Target, the bacterial cell wall hydrolase CwlJ: MAVIRTTSRDIDLLARLMRAEAEGEGDLGMLMAGNVMVNRVRVGCLDFADINTVERMVFQSPGGFEATQKGYFYQRAREKERRLAQRIVNGERTHPAEFSLWFFRPDGPCPEQWYGQWNSGRYKAHCFFNPTSADCPEVYGVF

Starting binder, a 77-residue minibinder: MSRRSRRRLTRKERKELVEKILNDYDLAEEYEENGLDEEYEKINAELAKDVDKYLNDIPEEEKGKDPDYDELMKRLR

Backbone model:
């Protein structure tokens, strides 16, 4: 059962973004990126208070994804990529992305905090960061 | 003296590029619907190159103000 409202267009956009952000880190890496992306749509907190659709999340400005300024993002998603996007839309969550709202590739080890957000772990090149429960209790709730 | 930048597209060339991108996007959809996987991958790769070319050419201040940009983004997004 979907945890956010989506159209087939939304699935394609999400799949493209997951691919653009994490295809080099395999299917699991893409699922973790997607986990963060769905979290952003659901939480209604912090920088994401009005980010309540896949489209708004993908094209958020400022604070969005540079990938949407590159041609690679505009390739239509493949069926495999859409299937991964559907899994994330259905609420699949994976440590260390489970409660994360941010991720990035640092130079070197993951910092313990990033602008007050706590490192939840690393998968390959990406470090993931969670808000405090005071700032965004919603991300820690059951979807 | 030195030449560092690529020549920008003319207005006509940019419009032709937008039309090509839109047609390629429609072809990609058609190839996908018909299970033509090799053609799908080829047209997607061409689409990506053309979109890069377009986005690198159009001035930043015109993104969101140019009707052709708006039409393209409405279709591709």
């Amino acid at each position: 059962m979907a945890v956010i409202r989506t159209t087939s267009r939304d699935i394609d956009l999400l799949a493209r973004l997951m691919r653009a952000e994490a295809e080099g880190e395999g299917d699991l890496g893409m699922l973790m990126a997607g986990n963060v992306m769905v979290n952003r749509v659901r939480v209604g907190c912090l920088d994401f208070a009005d980010i309540n659709t896949v489209e708004r999340m993908v094209f958020q400005s400022p604070g969005g994804f540079e990938a949407t300024q590159k041609g690679y993002f505009y390739q239509r998603a493949r069926e495999k990529e859409r299937r991964l996007a559907q899994r994330i839309v259905n609420g699949e969550r994976t440590h260390p992305a489970e409660f994360s709202l941010w991720f990035f590739r640092p130079d070197g080890p993951c910092p313990e905090q990033w602008y007050g957000q706590w490192n939840s772990g690393r998968y390959k090149a990406h470090c993931f960061f969670n808000p405090t429960s005071a700032d965004c209790p919603e991300v820690y709730g059951v979807f | 003296m030195s030449r560092r930048s690529r020549r920008r597209l003319t207005r006509k060339e940019r419009k032709e590029l937008v039309e090509k991108i839109l047609n390629d996007y429609d072809l990609a959809e058609e190839y996908e619907e018909n299970g033509l996987d090799e053609e799908y991958e080829k047209i997607n790769a061409e689409l990506a190159k053309d979109v890069d070319k377009y986005l690198n050419d159009i001035p930043e201040e015109e993104k969101g103000k140019d009707p052709d940009y708006d039409e393209l983004m409405k279709r591709l997004r």

The site centers on target residues Gln69 to Arg78, which run through helix and loop and include the aromatic Tyr74. Target arginines 9, 16, 76, 78 and 82 give it a positive character. The binder meets it mainly with its second helix, flanked by the first and third. All complexes are computed models, and the binding outcomes are predictions drawn from them. Each candidate is compared with the reference, the best design so far, and residues not assigned to the target are the binder's.

Relative to the starting reference, arginine in place of Leu55 makes a much poorer predicted binder. Leu55, in the second helix, rests against target Gln69, whereas the mutant has no reliable docked model. A long cation plausibly suits neither this packing role nor the positive surface.

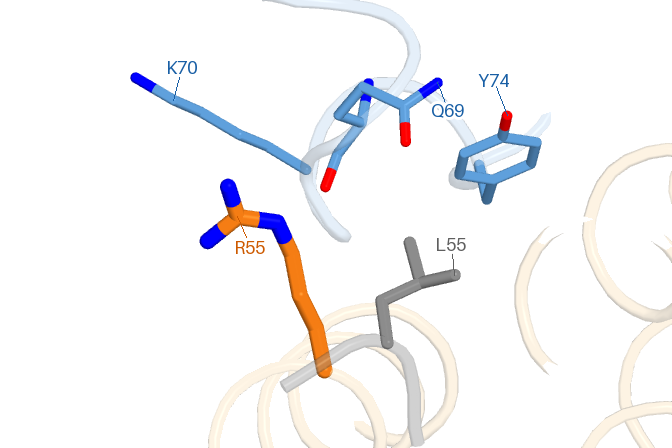
Arginine (orange) in place of Leu55 (gray), with target Gln69, Lys70 and Tyr74 (blue). Throughout, dashed lines are the polar contacts of just the one model drawn; the description keeps to bonds found in a majority of the models.

Isoleucine in place of Leu76 seems favorable to predicted binding. Both third-helix residues lie against target Tyr74 and hydrogen-bond through their backbone to target Arg16. Elsewhere, Asn44 gains packing on target Arg76 and two hydrogen bonds lapse. The branched shape may fit the ring better, though the contacts do not establish this. This candidate becomes the reference.

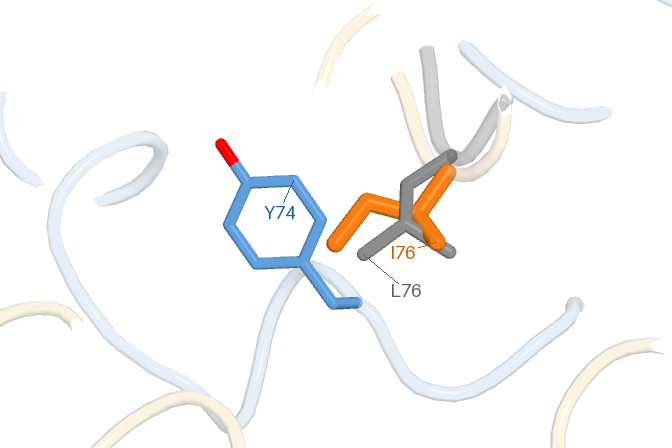
Isoleucine in place of Leu76, with target Tyr74.

The binder with leucine in place of Glu41, isoleucine in place of Ala48, alanine in place of Met73 and proline in place of Arg77 is predicted to underperform the reference badly. No dependable complex emerges. The mutations remove Glu41's salt bridge to target Arg78 and the Arg77 side chain that lies on target Phe59, and add bulk beside target Gln75. Any of these could be responsible.

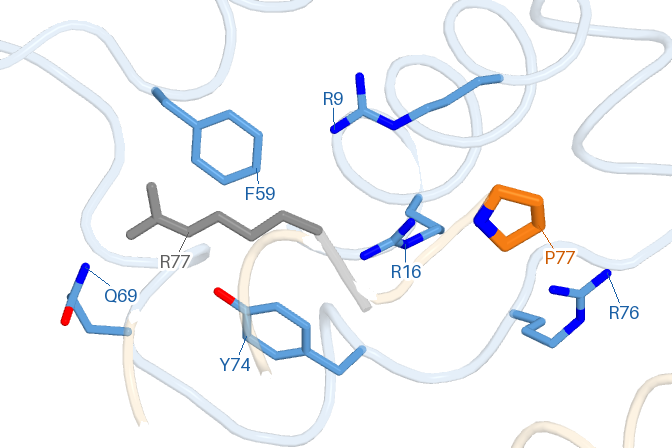
Proline in place of Arg77, overlaid on the earlier pose, with target Arg9, Arg16, Phe59 and Tyr74.

Aspartate in place of Glu29, isoleucine in place of Leu47 and glutamine in place of Lys63 are together expected to strengthen binding. In the first helix, Asp29 forms a salt bridge with target Arg76, which glutamate only leaned on. The loop residue Gln63 hydrogen-bonds to target Gln69, which lysine only grazed, and Ile47 brushes target Tyr74. Better polar pairing may explain the gain, and all three mutations enter the reference.

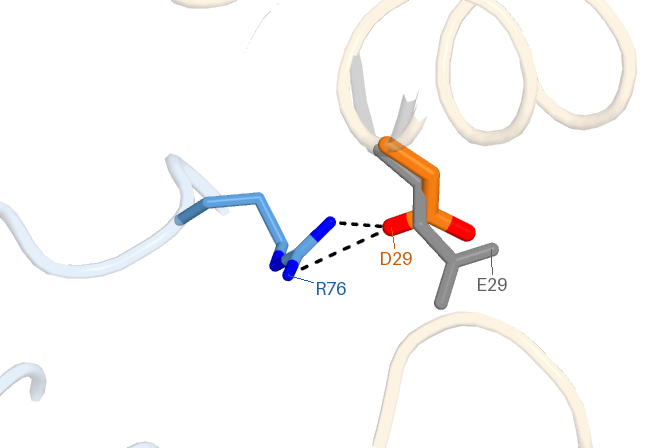
Aspartate in place of Glu29, with target Arg76.

Relative to the reference, asparagine in place of Asp29, arginine in place of Glu32, alanine in place of Glu41 and methionine in place of Leu55 make a far poorer predicted binder. Its placement is uncertain. Three acids that paired with target Arg76, Arg78 and Arg82 disappear together, so lost charge complementarity is a reasonable suspect.

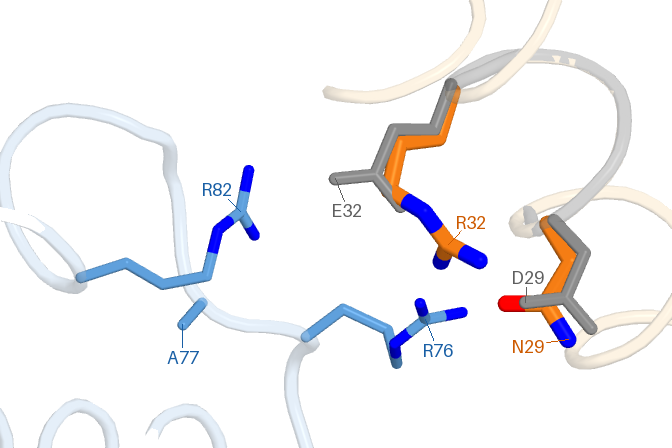
Arginine in place of Glu32 and asparagine in place of Asp29, overlaid on the earlier pose, with target Arg76 and Arg82.

Aspartate in place of Asn44 appears strongly unfavorable to modeled binding. Asn44, in the second helix, packs against target Gln75 and Arg76 and hydrogen-bonds to the latter's backbone. Aspartate trades the Arg76 contacts for a salt bridge to target Arg78, while Tyr40 loses its hold on the same loop. The neutral amide, which can donate hydrogen bonds, probably fits here better than a charge.

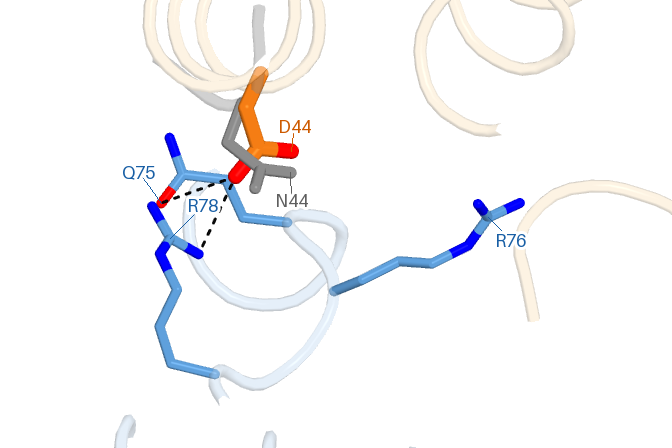
Aspartate in place of Asn44, with target Gln75, Arg76 and Arg78.

The binder with isoleucine in place of Leu55 roughly matches the reference in predicted binding. The isomer keeps the packing on target Gln69, although Glu60 and Gln63 lose contact with that residue. Either compact hydrophobe apparently serves, and the reference stands.

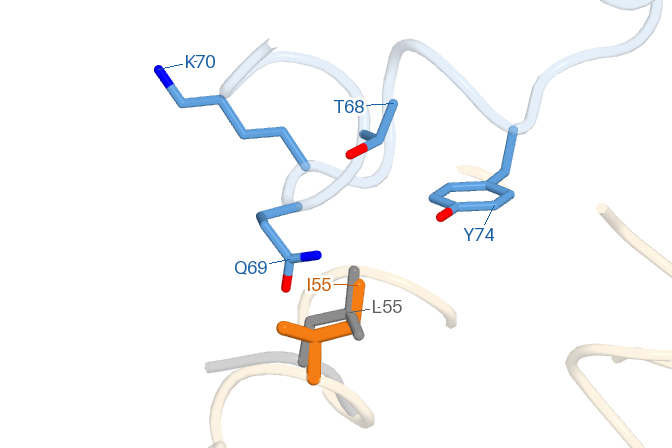
Isoleucine in place of Leu55, with target Gln69, Lys70 and Tyr74.

Aspartate in place of Asn44, arginine in place of Ile58 and lysine in place of Gln63 are expected to weaken binding greatly. Asp44 keeps the hydrogen bond to the target backbone this time but no longer packs on target Arg76. Lys63 gives up the bond to target Gln69, and position 58 stays out of steady contact. The result resembles that of Asp44 alone.

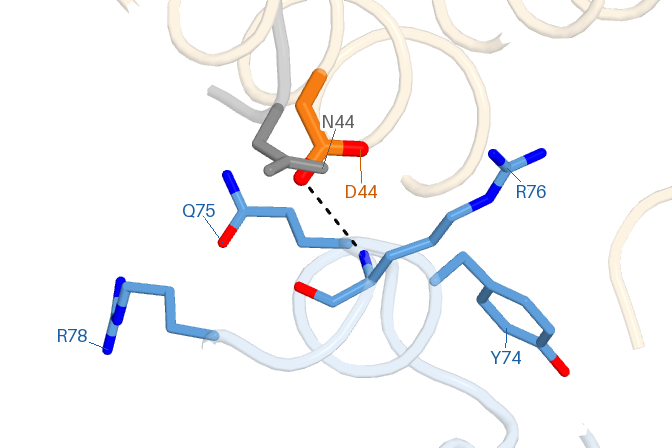
Aspartate in place of Asn44, with target Gln75, Arg76 and Arg78.

Relative to the reference, aspartate in place of Asn44, glutamine in place of Ala48 and tyrosine in place of Asp52 yield a much poorer predicted binder. The model finds no convincing arrangement. Ala48 sat against target Gln75 and Asp52 bonded to the backbone of target Gly71. Larger residues may crowd both spots, but Asp44 could suffice to explain the loss.

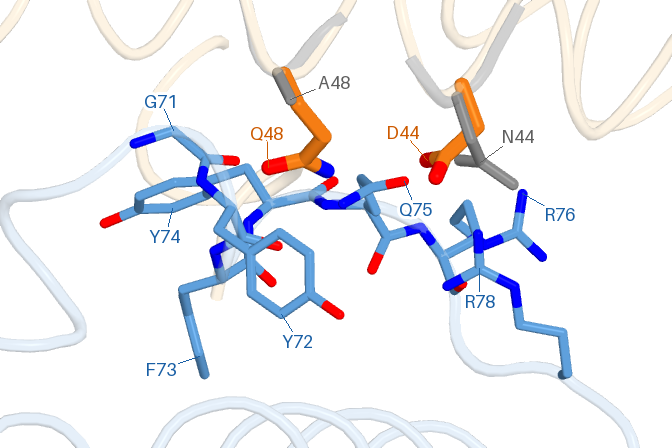
Glutamine in place of Ala48 and aspartate in place of Asn44, overlaid on the earlier pose, with target Gly71, Gln75 and Arg76.

It seems that glutamine in place of Asn44, proline in place of both Leu55 and Glu60, and isoleucine in place of Gln63 are highly unfavorable to predicted binding. Gln44 preserves asparagine's contacts, but the binder shifts. Pro55 leaves target Gln69, Pro60 reaches target Phe59, and Ile63 moves onto target Tyr74. Proline may distort the second helix, so glutamine cannot be judged separately.

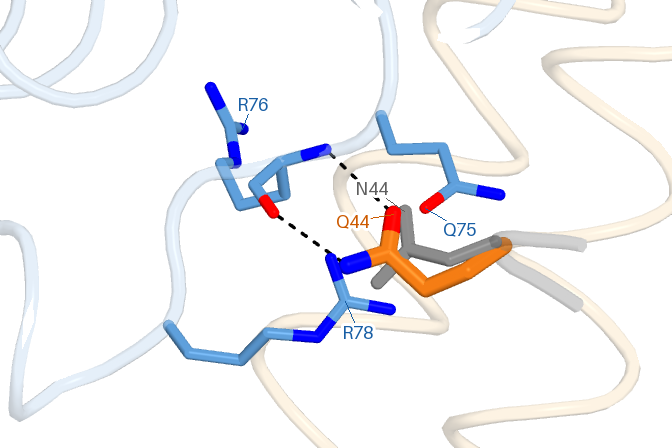
Glutamine in place of Asn44, with target Gln75, Arg76 and Arg78.

The binder with arginine in place of Tyr25, glutamine in place of Glu32, and lysine in place of both Glu41 and Glu60 is predicted to be about level with the reference. Arg25 keeps tyrosine's bond to the backbone of target Tyr74 but sits near the like charges of target Arg16 and Arg76. The salt bridges from positions 32 and 41 vanish, while Asp26 forms one with target Arg76. That may compensate, though the contacts hardly explain such tolerance. The reference is kept.

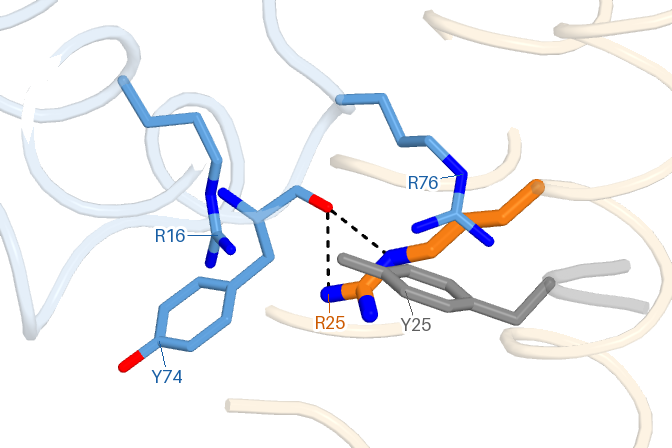
Arginine in place of Tyr25, with target Arg16, Tyr74 and Arg76.

Leucine in place of both Glu32 and Glu60, glutamate in place of Asn44 and phenylalanine in place of Met73 should, by the model, weaken binding sharply. Glu44 pairs with target Arg76 and Phe73 packs on target Tyr74, but neither leucine engages, and Tyr40 and Glu41 lose their contacts. An acid at 44 may again unsettle its neighbors.

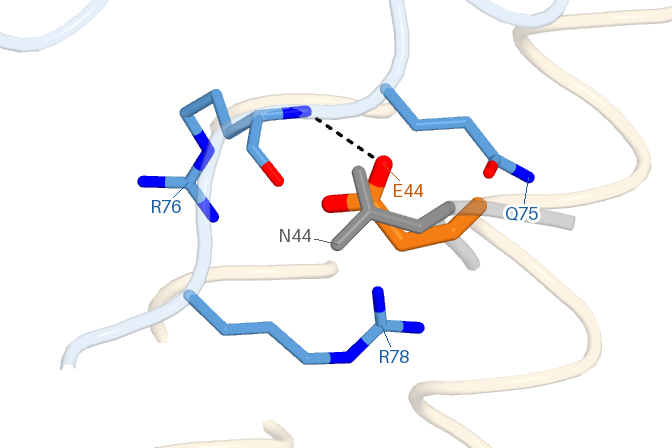
Glutamate in place of Asn44, with target Gln75, Arg76 and Arg78.

Relative to the reference, aspartate in place of Arg77 makes a far poorer predicted binder. This terminal arginine lay on target Phe59, with its backbone bonded to target Arg9. Aspartate instead rests on target Arg9 and bonds through its backbone to target Arg76. Despite the positive surroundings, a long side chain that reaches the aromatic ring seems to matter more than an added acid.

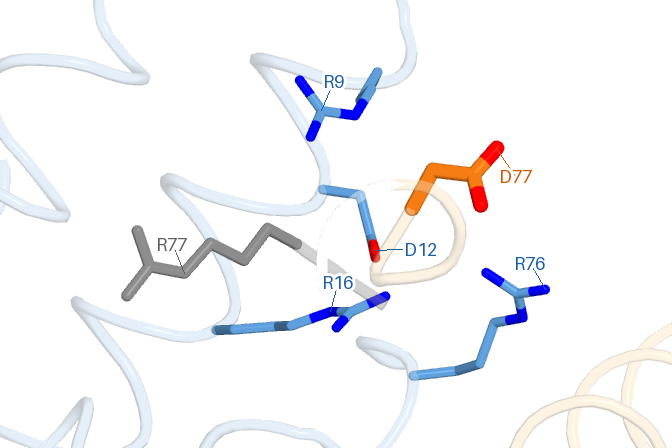
Aspartate in place of Arg77, with the earlier binder overlaid on the new pose and target Arg9, Arg16 and Arg76.

Alanine in place of Tyr40, glutamate in place of Ala45 and glutamine in place of Glu60 appear unfavorable to computed binding. Tyr40 packed on target Arg76 and bonded to the backbone of target Ala77, and alanine does neither. Glu45 only skims target Gln75, and Gln60 leaves target Gln69. Asn44 also releases target Arg76, suggesting a looser grip on that loop.

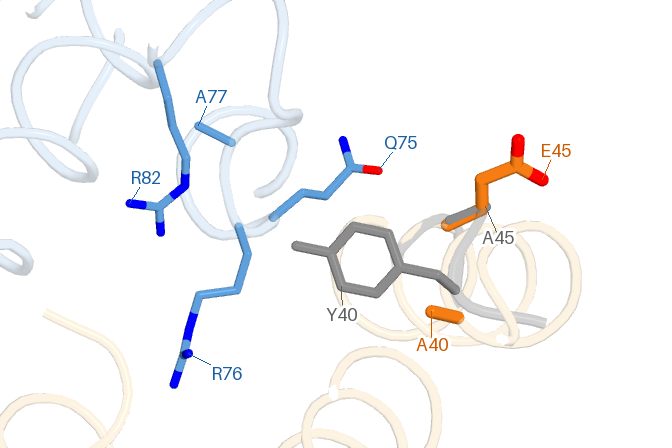
Alanine in place of Tyr40 and glutamate in place of Ala45, with target Gln75, Arg76 and Ala77.

The binder with alanine in place of Val18, glutamate in place of Asp29, isoleucine in place of Leu55 and lysine in place of Asn56 is predicted to outbind the reference. Ile55 now touches target Tyr74 as well as Gln69, and the backbones of Asn44, Ile76 and Arg77 form new hydrogen bonds. Positions 18 and 56 make no lasting contact, and the salt bridges from 29 and 32 to target Arg76 disappear. Ile55 alone was neutral, so the benefit seems to depend on the combination, which becomes the reference.

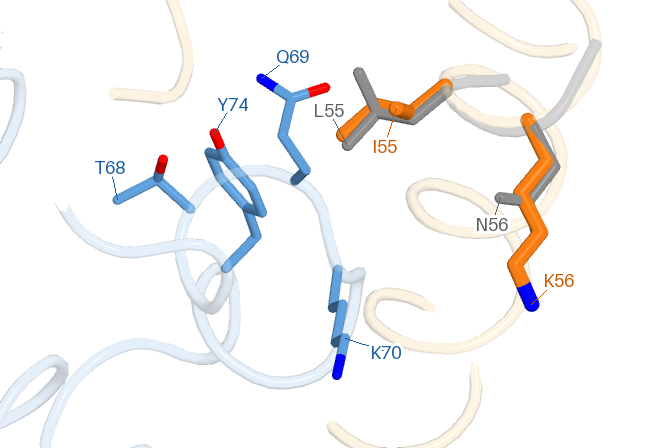
Isoleucine in place of Leu55 and lysine in place of Asn56, with target Gln69, Lys70 and Tyr74.

Valine in place of Ile76 is expected to weaken binding. It still lies on target Tyr74, but its backbone bond moves from target Arg76 to Arg16, and Asn44 and Arg77 each lose one. Glu32 and Tyr40 regain contacts without rescuing the result. Since leucine also fares less well, isoleucine's size and branching may both matter.

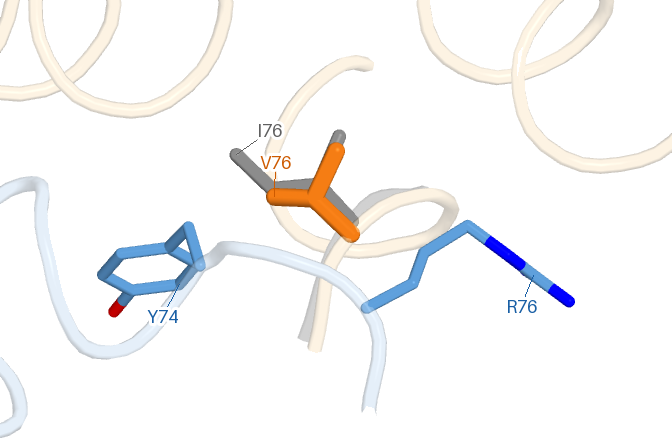
Valine in place of Ile76, with target Tyr74 and Arg76.

The best design is the last reference, which carries Ala18, Ile47, Ile55, Lys56, Gln63 and Ile76 and is predicted to bind far better than the start: MSRRSRRRLTRKERKELAEKILNDYDLAEEYEENGLDEEYEKINAEIAKDVDKYIKDIPEEEQGKDPDYDELMKRIR

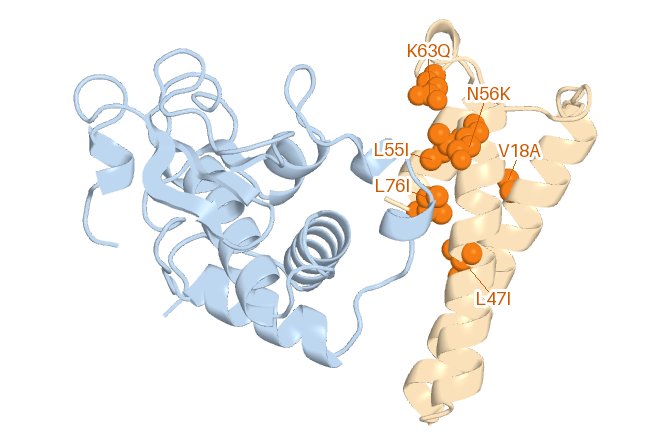
The final complex, with the target pale blue, the binder pale orange and side chains that differ from the start as orange spheres.

The predictions favor a hydrophobic cluster around target Tyr74, built from Val51, isoleucine or leucine at 55, Met73 and preferably isoleucine at 76. They also favor neutral asparagine at 44 against target Gln75 and a long arginine at 77 over target Phe59. With less direct evidence, they support small Ala48, Tyr25 and Tyr40 near target Arg76, and polar Asp52 and Gln63 for target Gly71 and Gln69. Glu41 pairs with target Arg78, but individual salt bridges appear negotiable. The models argue against aspartate at 44 or 77, arginine at 55, valine at 76 and probably proline in the second helix. Although the site is rich in arginine, it seems to reward shape and backbone hydrogen bonding more than added negative charge.